The target is an LRAT domain-containing protein from Betaproteobacteria.

Target sequence: MFFNIHPIRIVSRPKLTGLGEHWGVQLPDGNVAHLTPDGEHVVTFAEFAQGRPIKEIRRAAPEQRAQIMQRLTLSLQHRGPYRLLDRNCETYATWLLGETPQSPQVQGVIFLGLIAAFLRFA

Starting binder sequence: SEDAAKKQLMIPLFKKMYKKAEYLLKRALARGASPEEIAKLRRNLRIIKALIDFAEKSDDVDAINRENVKALKAMDN

Predicted complex (target, then binder):
Amino acid sequence: MFFNIHPIRIVSRPKLTGLGEHWGVQLPDGNVAHLTPDGEHVVTFAEFAQGRPIKEIRRAAPEQRAQIMQRLTLSLQHRGPYRLLDRNCETYATWLLGETPQSPQVQGVIFLGLIAAFLRFA
Amino acid sequence: SEDAAKKQLMIPLFKKMYKKAEYLLKRALARGASPEEIAKLRRNLRIIKALIDFAEKSDDVDAINRENVKALKAMDN
Repeated sequence: MFFNIHPIRIVSRPKLTGLGEHWGVQLPDGNVAHLTPDGEHVVTFAEFAQGRPIKEIRRAAPEQRAQIMQRLTLSLQHRGPYRLLDRNCETYATWLLGETPQSPQVQGVIFLGLIAAFLRFA
Repeated sequence: SEDAAKKQLMIPLFKKMYKKAEYLLKRALARGASPEEIAKLRRNLRIIKALIDFAEKSDDVDAINRENVKALKAMDN
């Protein structure tokens, strides 16, 4: 048990639909916390991967471990809904790591939509 | 209003998802994918189209989010 501590990291896999990537946060015990349309779950690495290739997006600094685990504990006590713009698998993962919640996949589309709206009304 | 601004961002996101789903179907047809895979991809297009239609008619962002959740779950099955 002491010898199976994993660095905390954001990981991704392709969605089953092919419509983007799914993000999760691998915890020190190797399990993965993630937010799906069905809610917030902690699952095994194998359950997260679903037999798909895994990418490491980035690692948390070791100094952040305690704070990340505290945020996870609080989040599991209040399991809010999945929301497209501000509470999805990417915003959840970035928030757990102590970053500004963000979704690069959604932000790219939002940026293009804002440009299109500006061009129509400018 | 904040809800109107959110709706204006959500609909283009759904339309981009629809375009990606169309691309996946076109690729699958071109490579001769199985009838089962083709049927699933066509079902996904129908699901996303229904989501877009709902979102265009609704002024309730929470309802649009709930319909998005239903759509995502349906496509994962």

All structures and outcomes here are computed predictions, untested by experiment.

## Step 1: Asn68 and Leu72

The binder takes aspartate in place of Asn68, which grazes the target's Tyr82 and Leu84, and arginine in place of Leu72, which rests on the target's Pro37 and Tyr82. The pair is predicted to be neutral, so the starting design remains the running best. Asp68 keeps the same light contacts. Arg72 still meets Pro37, probably through its hydrocarbon stem, but loses Tyr82 and sits near the like charge of the target's Lys15.

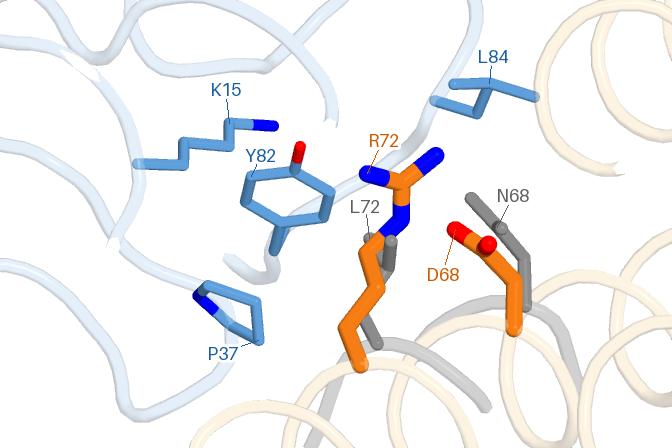
Arginine in place of Leu72 and aspartate in place of Asn68, with old side chains gray, new ones orange, and target Lys15, Pro37, Tyr82 and Leu84 blue. Only one of the repeated predictions is pictured each time, with dashes for its possible hydrogen bonds; a bond that most other predictions lack is treated as absent in the text.

## Step 2: Leu13 and Leu24

The first helix receives alanine in place of Leu13, which lies against the target's Leu84, Val106 and Val109, and phenylalanine in place of Leu24, which covers the target's Gly18. The predicted loss is large, and no reliable binding arrangement emerges. Alanine may leave a hydrophobic patch unfilled, while phenylalanine may crowd the target's backbone.

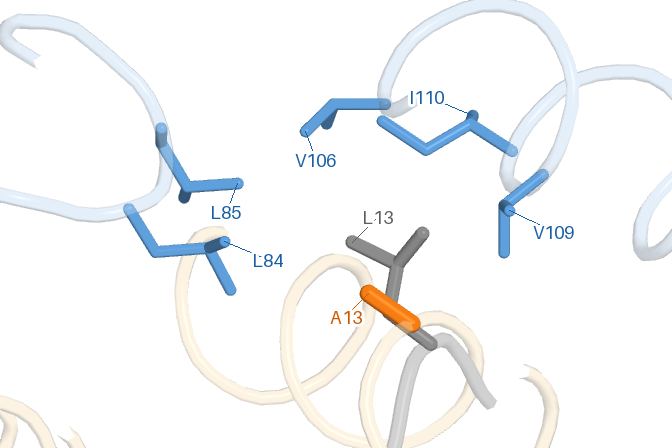
Alanine in place of Leu13, beside target Leu84, Val106 and Val109.

## Step 3: Leu13 and Lys73

Arginine in place of Leu13, on that same patch, accompanies threonine in place of Lys73, which touches the target's Pro37 and forms a salt bridge with its Asp38. Affinity is expected to fall sharply. Burying a charge among nonpolar groups and giving up an ion pair are both plausible costs.

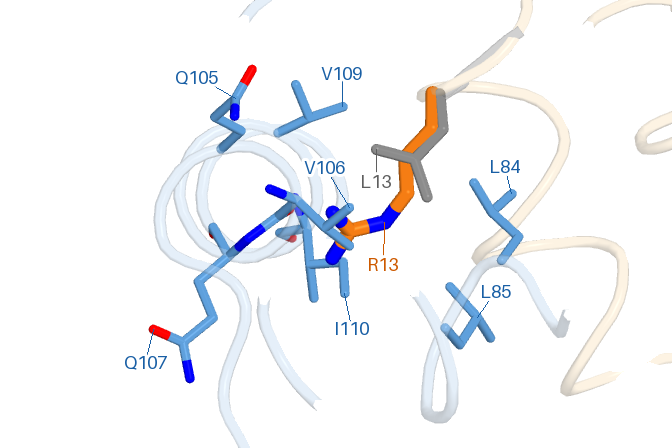
Arginine in place of Leu13, overlaid on the earlier pose near target Leu84, Val106 and Val109.

## Step 4: Met10 and Asn68

Valine goes in place of Met10, which contacts the target's Leu84 and Leu85, and isoleucine in place of the lightly engaged Asn68. This is predicted to be strongly deleterious. Both newcomers are beta-branched, which can be awkward in a helix, and valine may lack the reach of methionine.

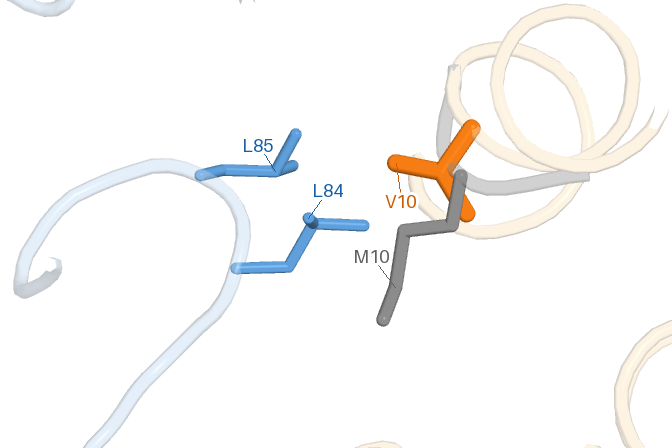
Valine in place of Met10, overlaid on the earlier pose near target Leu84 and Leu85.

## Step 5: Lys16 and Asn65

The mutations are phenylalanine in place of Lys16, which leans on the target's Val109, and valine in place of Asn65, which touches the target's Arg83 and hydrogen-bonds to its Leu84 backbone. The variant is far less likely to bind, by the model. Valine's side chain cannot make that hydrogen bond, though the phenylalanine may also contribute.

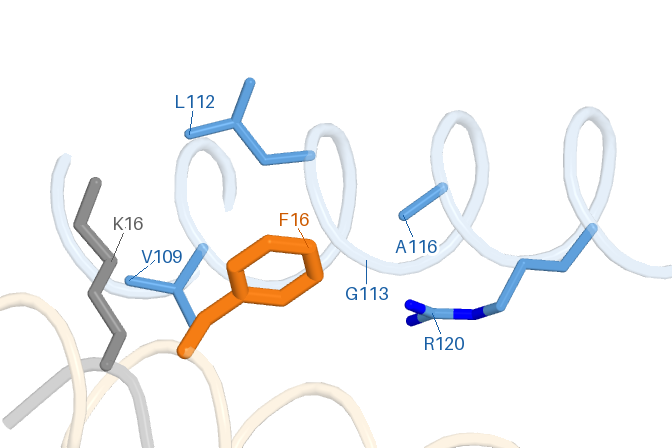
Phenylalanine in place of Lys16, beside target Val109, Leu112 and Gly113.

## Step 6: Lys6 and Leu24

Methionine in place of Lys6, a neighbor of the target's Leu85, joins phenylalanine in place of Leu24, over the target's Gly18. The combination is predicted to be very harmful. This second loss with Phe24 suggests that the ring fits poorly, although it is never tested alone.

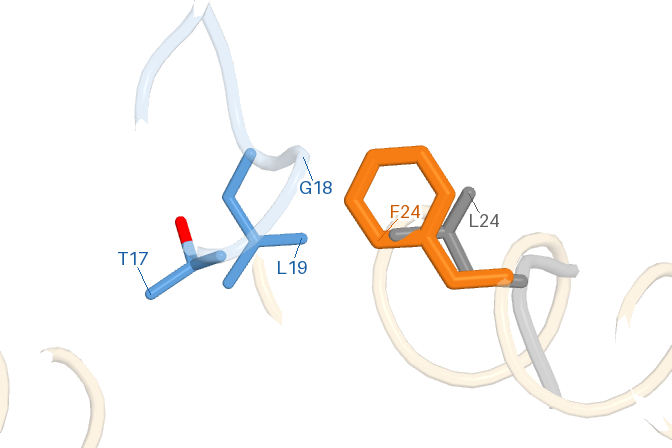
Phenylalanine in place of Leu24, overlaid on the earlier pose near target Thr17, Gly18 and Leu19.

## Step 7: Met10 and Leu13

Arginine in place of Met10 and aspartate in place of Leu13 alter two residues that enclose the target's Leu84. They are expected to reduce affinity greatly. Charged groups probably gain too little on this oily surface to repay the cost of shedding water.

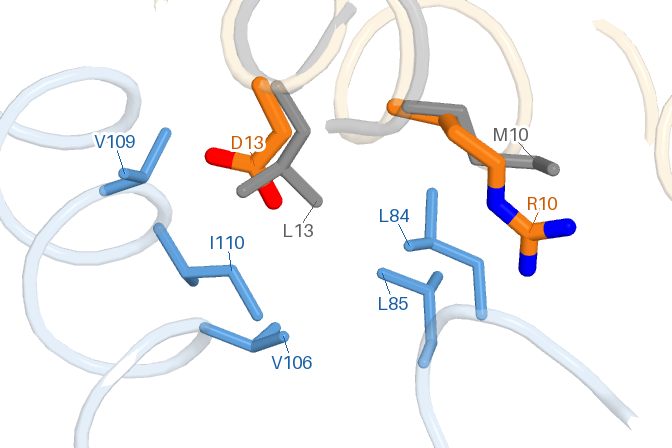
Arginine in place of Met10 and aspartate in place of Leu13, overlaid on the earlier pose near target Leu84, Leu85 and Val106.

## Step 8: Lys20 and Asn65

Glutamine stands in place of Lys20, which lies along the target's Leu19, and tryptophan in place of Asn65, the partner of the target's Leu84 backbone. A large predicted loss follows. The bulky indole probably cannot reproduce the hydrogen-bond geometry of a small amide.

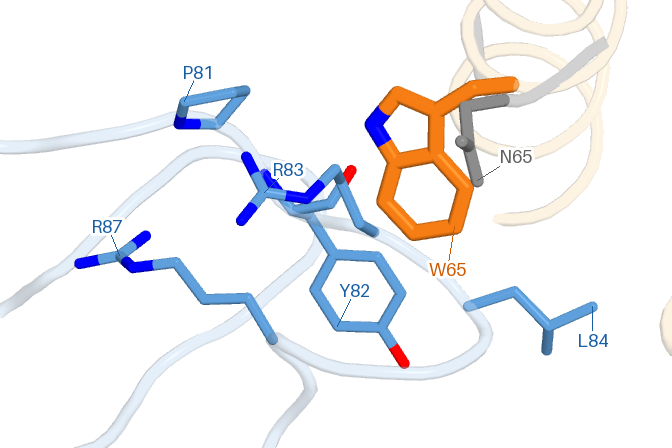
Tryptophan in place of Asn65, overlaid on the earlier pose near target Tyr82, Arg83 and Leu84.

## Step 9: Asn44 and Asn65

Tryptophan in place of Asn65 returns, now with threonine in place of Asn44, a second-helix residue without lasting target contact. This is predicted to be highly deleterious. The tryptophan, shared with step 8, is the likelier cause.

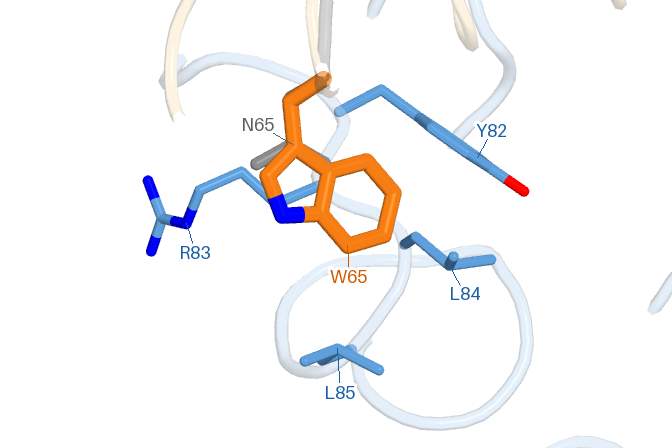
Tryptophan in place of Asn65, overlaid on the earlier pose near target Arg83, Leu84 and Leu85.

## Step 10: Met17 and Lys73

The binder carries phenylalanine in place of Met17, which touches the target's Leu19, and arginine in place of Lys73, which pairs with the target's Asp38. The change is predicted to be harmful, though less severely than the preceding losses. Arginine preserves charge and phenylalanine preserves hydrophobicity, so shape may matter, but the modelled complex is too uncertain to say.

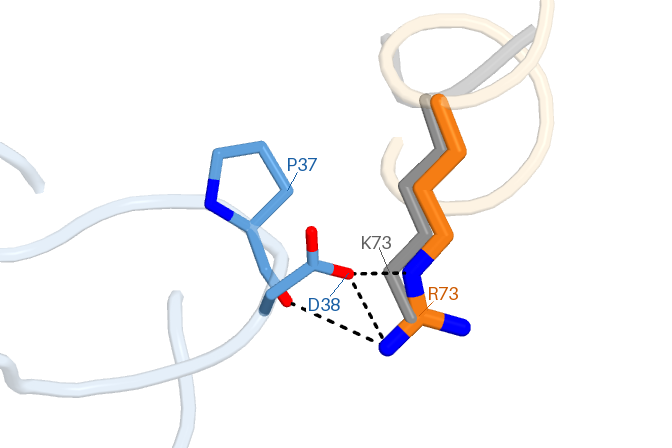
Arginine in place of Lys73, beside target Pro37 and Asp38.

## Step 11: Leu13 and Asn77

Isoleucine goes in place of Leu13, on the hydrophobic patch, and tryptophan in place of Asn77, the terminal residue, which has no settled contact. The pair is expected to enhance affinity greatly and becomes the running best.

Ile13 retains the target's Leu84, Val106 and Val109. Trp77 lies against the target's His22, Thr36 and Pro37, and its backbone hydrogen-bonds to that of the target's Leu16. Meanwhile, the binder's Met17 and Met75 let go of the target's Leu19. The broad indole plausibly turns a loose tail into an anchor, although its contribution cannot be separated from that of isoleucine.

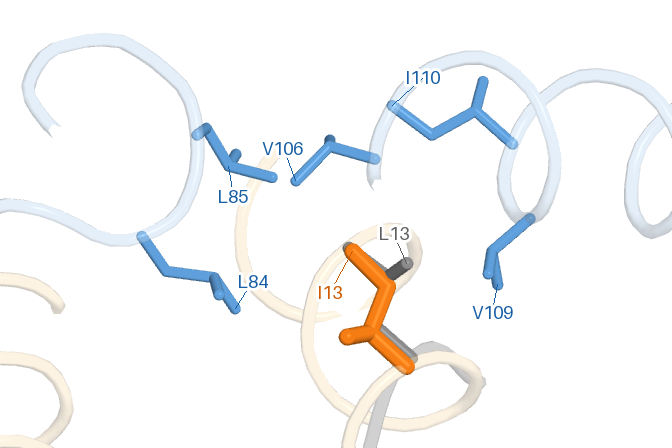
Isoleucine in place of Leu13, beside target Leu84, Val106 and Val109.

## Step 12: Met10 and Trp77

Alanine in place of Met10, on the target's Leu84 and Leu85, comes with aspartate in place of Trp77, on its His22, Thr36 and Pro37. Binding is much less likely, by the model. Both mutations remove nonpolar surface, which may loosen two separate parts of the interface.

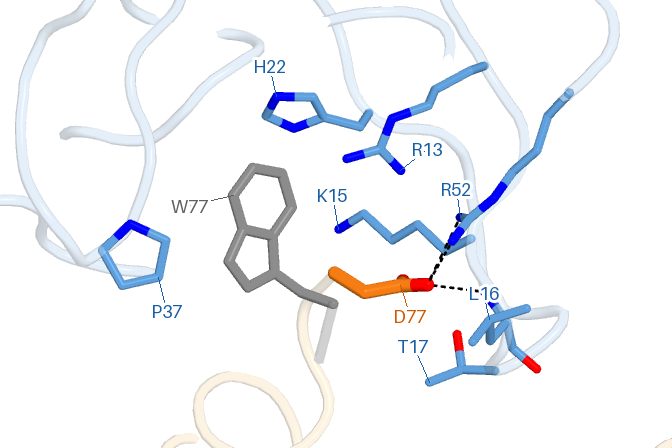
Aspartate in place of Trp77, beside target Lys15, His22 and Pro37.

## Step 13: Asn68 and Trp77

Aspartate in place of Asn68, at the fringe of the target's Tyr82 and Leu84, is paired with phenylalanine in place of Trp77. The result is a large predicted loss. Since Asp68 is tolerated in step 1, the smaller ring may be an inadequate substitute, but that tolerance need not extend to this design.

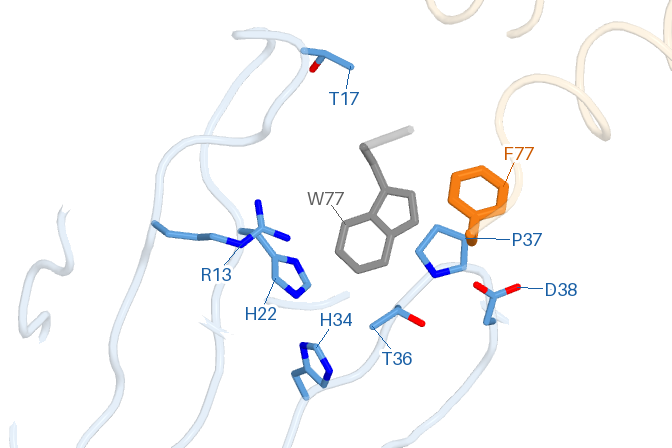
Phenylalanine in place of Trp77, overlaid on the earlier pose near target His22, Thr36 and Pro37.

## Step 14: Lys20 and Asn68

Arginine in place of Lys20, against the target's Leu19, again accompanies aspartate in place of Asn68. These are predicted to be very harmful. The contacts offer no clear explanation, though the recurrence of Asp68 cautions against blaming step 13 on phenylalanine alone.

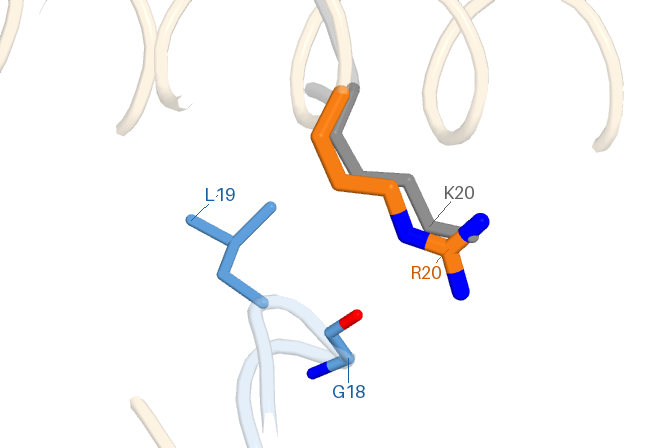
Arginine in place of Lys20, overlaid on the earlier pose near target Gly18 and Leu19.

## Step 15: Ile13 and Trp77

Leucine returns in place of Ile13 on the hydrophobic patch, with aspartate in place of Trp77 beside the target's His22. This is expected to reduce affinity substantially. Leu13 touches the same residues as isoleucine, and the binder's Met17 regains the target's Leu19. Asp77 forms a salt bridge with the target's Lys15 and a hydrogen bond with its Thr17. Such polar contacts compete with water and may be worth less than a buried indole.

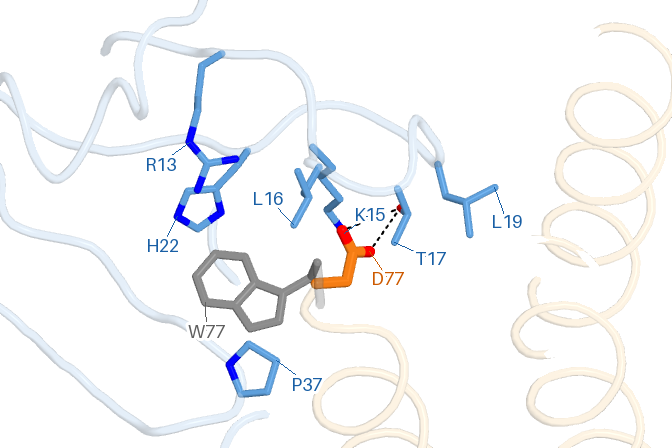
Aspartate in place of Trp77, beside target Lys15, Thr17 and His22.

## Step 16: Arg27 and Leu72

Lysine appears in place of Arg27, which has no persistent target contact, and in place of Leu72, which sits on the target's Pro37 and Tyr82. The effect is predicted to be strongly deleterious. Lost packing on those rings may contribute, but charge alone is an unlikely explanation, given the tolerance of Arg72 in step 1.

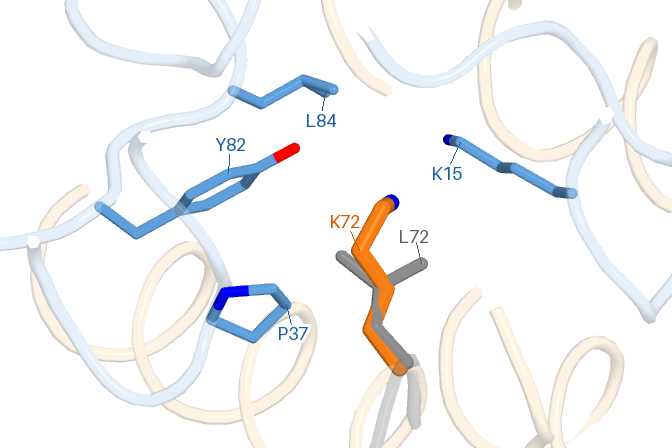
Lysine in place of Leu72, beside target Lys15, Pro37 and Tyr82.

## Step 17: Val69 and Asp76

Lysine goes in place of Val69, also on the target's Pro37 and Tyr82, and glycine in place of Asp76, which brushes the target's Leu16 and Thr17. The model finds the variant far less likely to bind. Lysine may disturb a compact nonpolar contact, and glycine may make the tail too flexible.

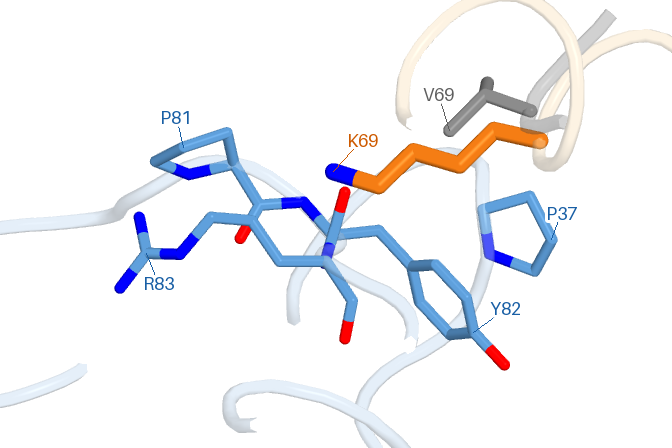
Lysine in place of Val69, overlaid on the earlier pose near target Pro37 and Tyr82.

## Step 18: Asn65 and Leu72

The third helix takes aspartate in place of Asn65, at the target's Leu84 backbone, and proline in place of Leu72, at its Pro37 and Tyr82. The predicted loss is severe. Aspartate lacks the amide's hydrogen-bond donor and proline tends to break helices, so either could be responsible.

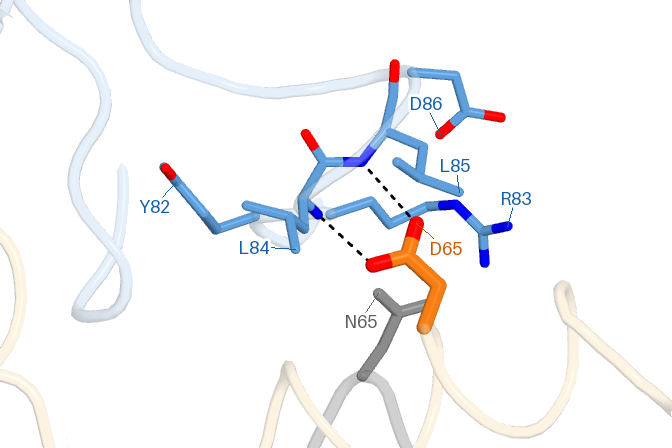
Aspartate in place of Asn65, beside target Arg83, Leu84 and Asp86.

## Step 19: Pro12 and Lys49

Alanine goes in place of Pro12, which only skims the target's Val109, and glutamine in place of Lys49, which makes no regular target contact. The pair is predicted to be beneficial and becomes the running best. Neither position gains contacts, but the target's Val109 now meets the binder's Leu9 instead of its Lys16. Removing proline may regularize the first helix, though glutamine could share the credit.

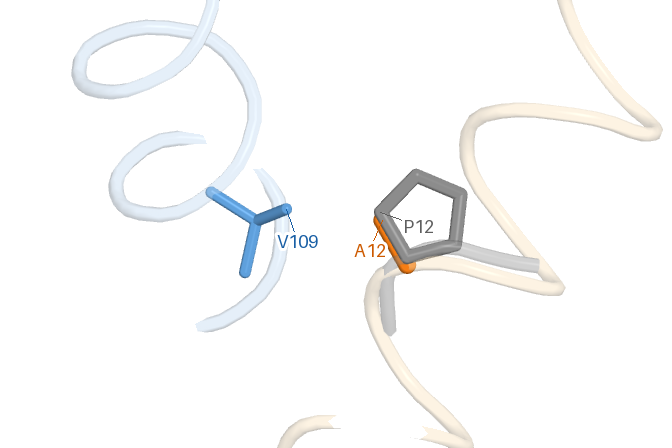
Alanine in place of Pro12, beside target Val109.

## What the target favors

The best design overall carries Ala12, Ile13, Gln49 and Trp77, a large predicted gain over the start.

Final binder sequence: SEDAAKKQLMIAIFKKMYKKAEYLLKRALARGASPEEIAKLRRNLRIIQALIDFAEKSDDVDAINRENVKALKAMDW

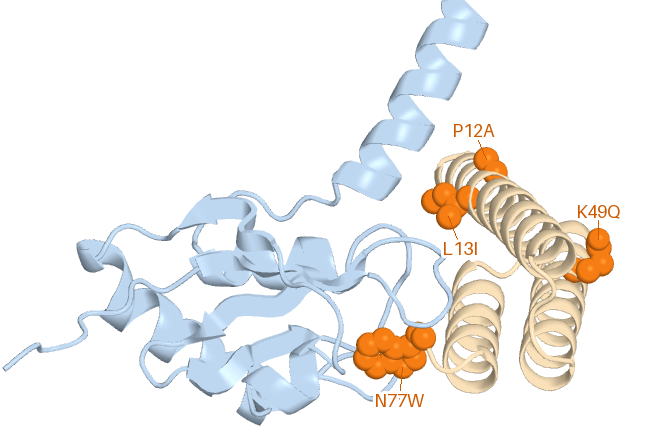
The final complex, with the target pale blue, the binder pale orange, and side chains that differ from the start as orange spheres.

The predictions favor a nonpolar face on the binder's first helix, where Leu9, Met10, Ile13 and Phe14 cover the target's Leu84, Leu85, Val106, Val109 and Ile110. The binder's Lys6, Lys20 and Leu24 flank this core. On the third helix, they favor a small amide at position 65 for the target's Leu84 backbone, aliphatic residues at 69 and 72 for its Pro37 and Tyr82, and lysine at 73 for its Asp38. At position 77, they favor tryptophan against the target's His22, Thr36 and Pro37.

They disfavor small or charged residues at binder positions 10 and 13, phenylalanine at 24, replacement of Asn65 or Trp77, and probably proline within the contacting helices. Because every step changes two residues, each of these preferences remains an inference.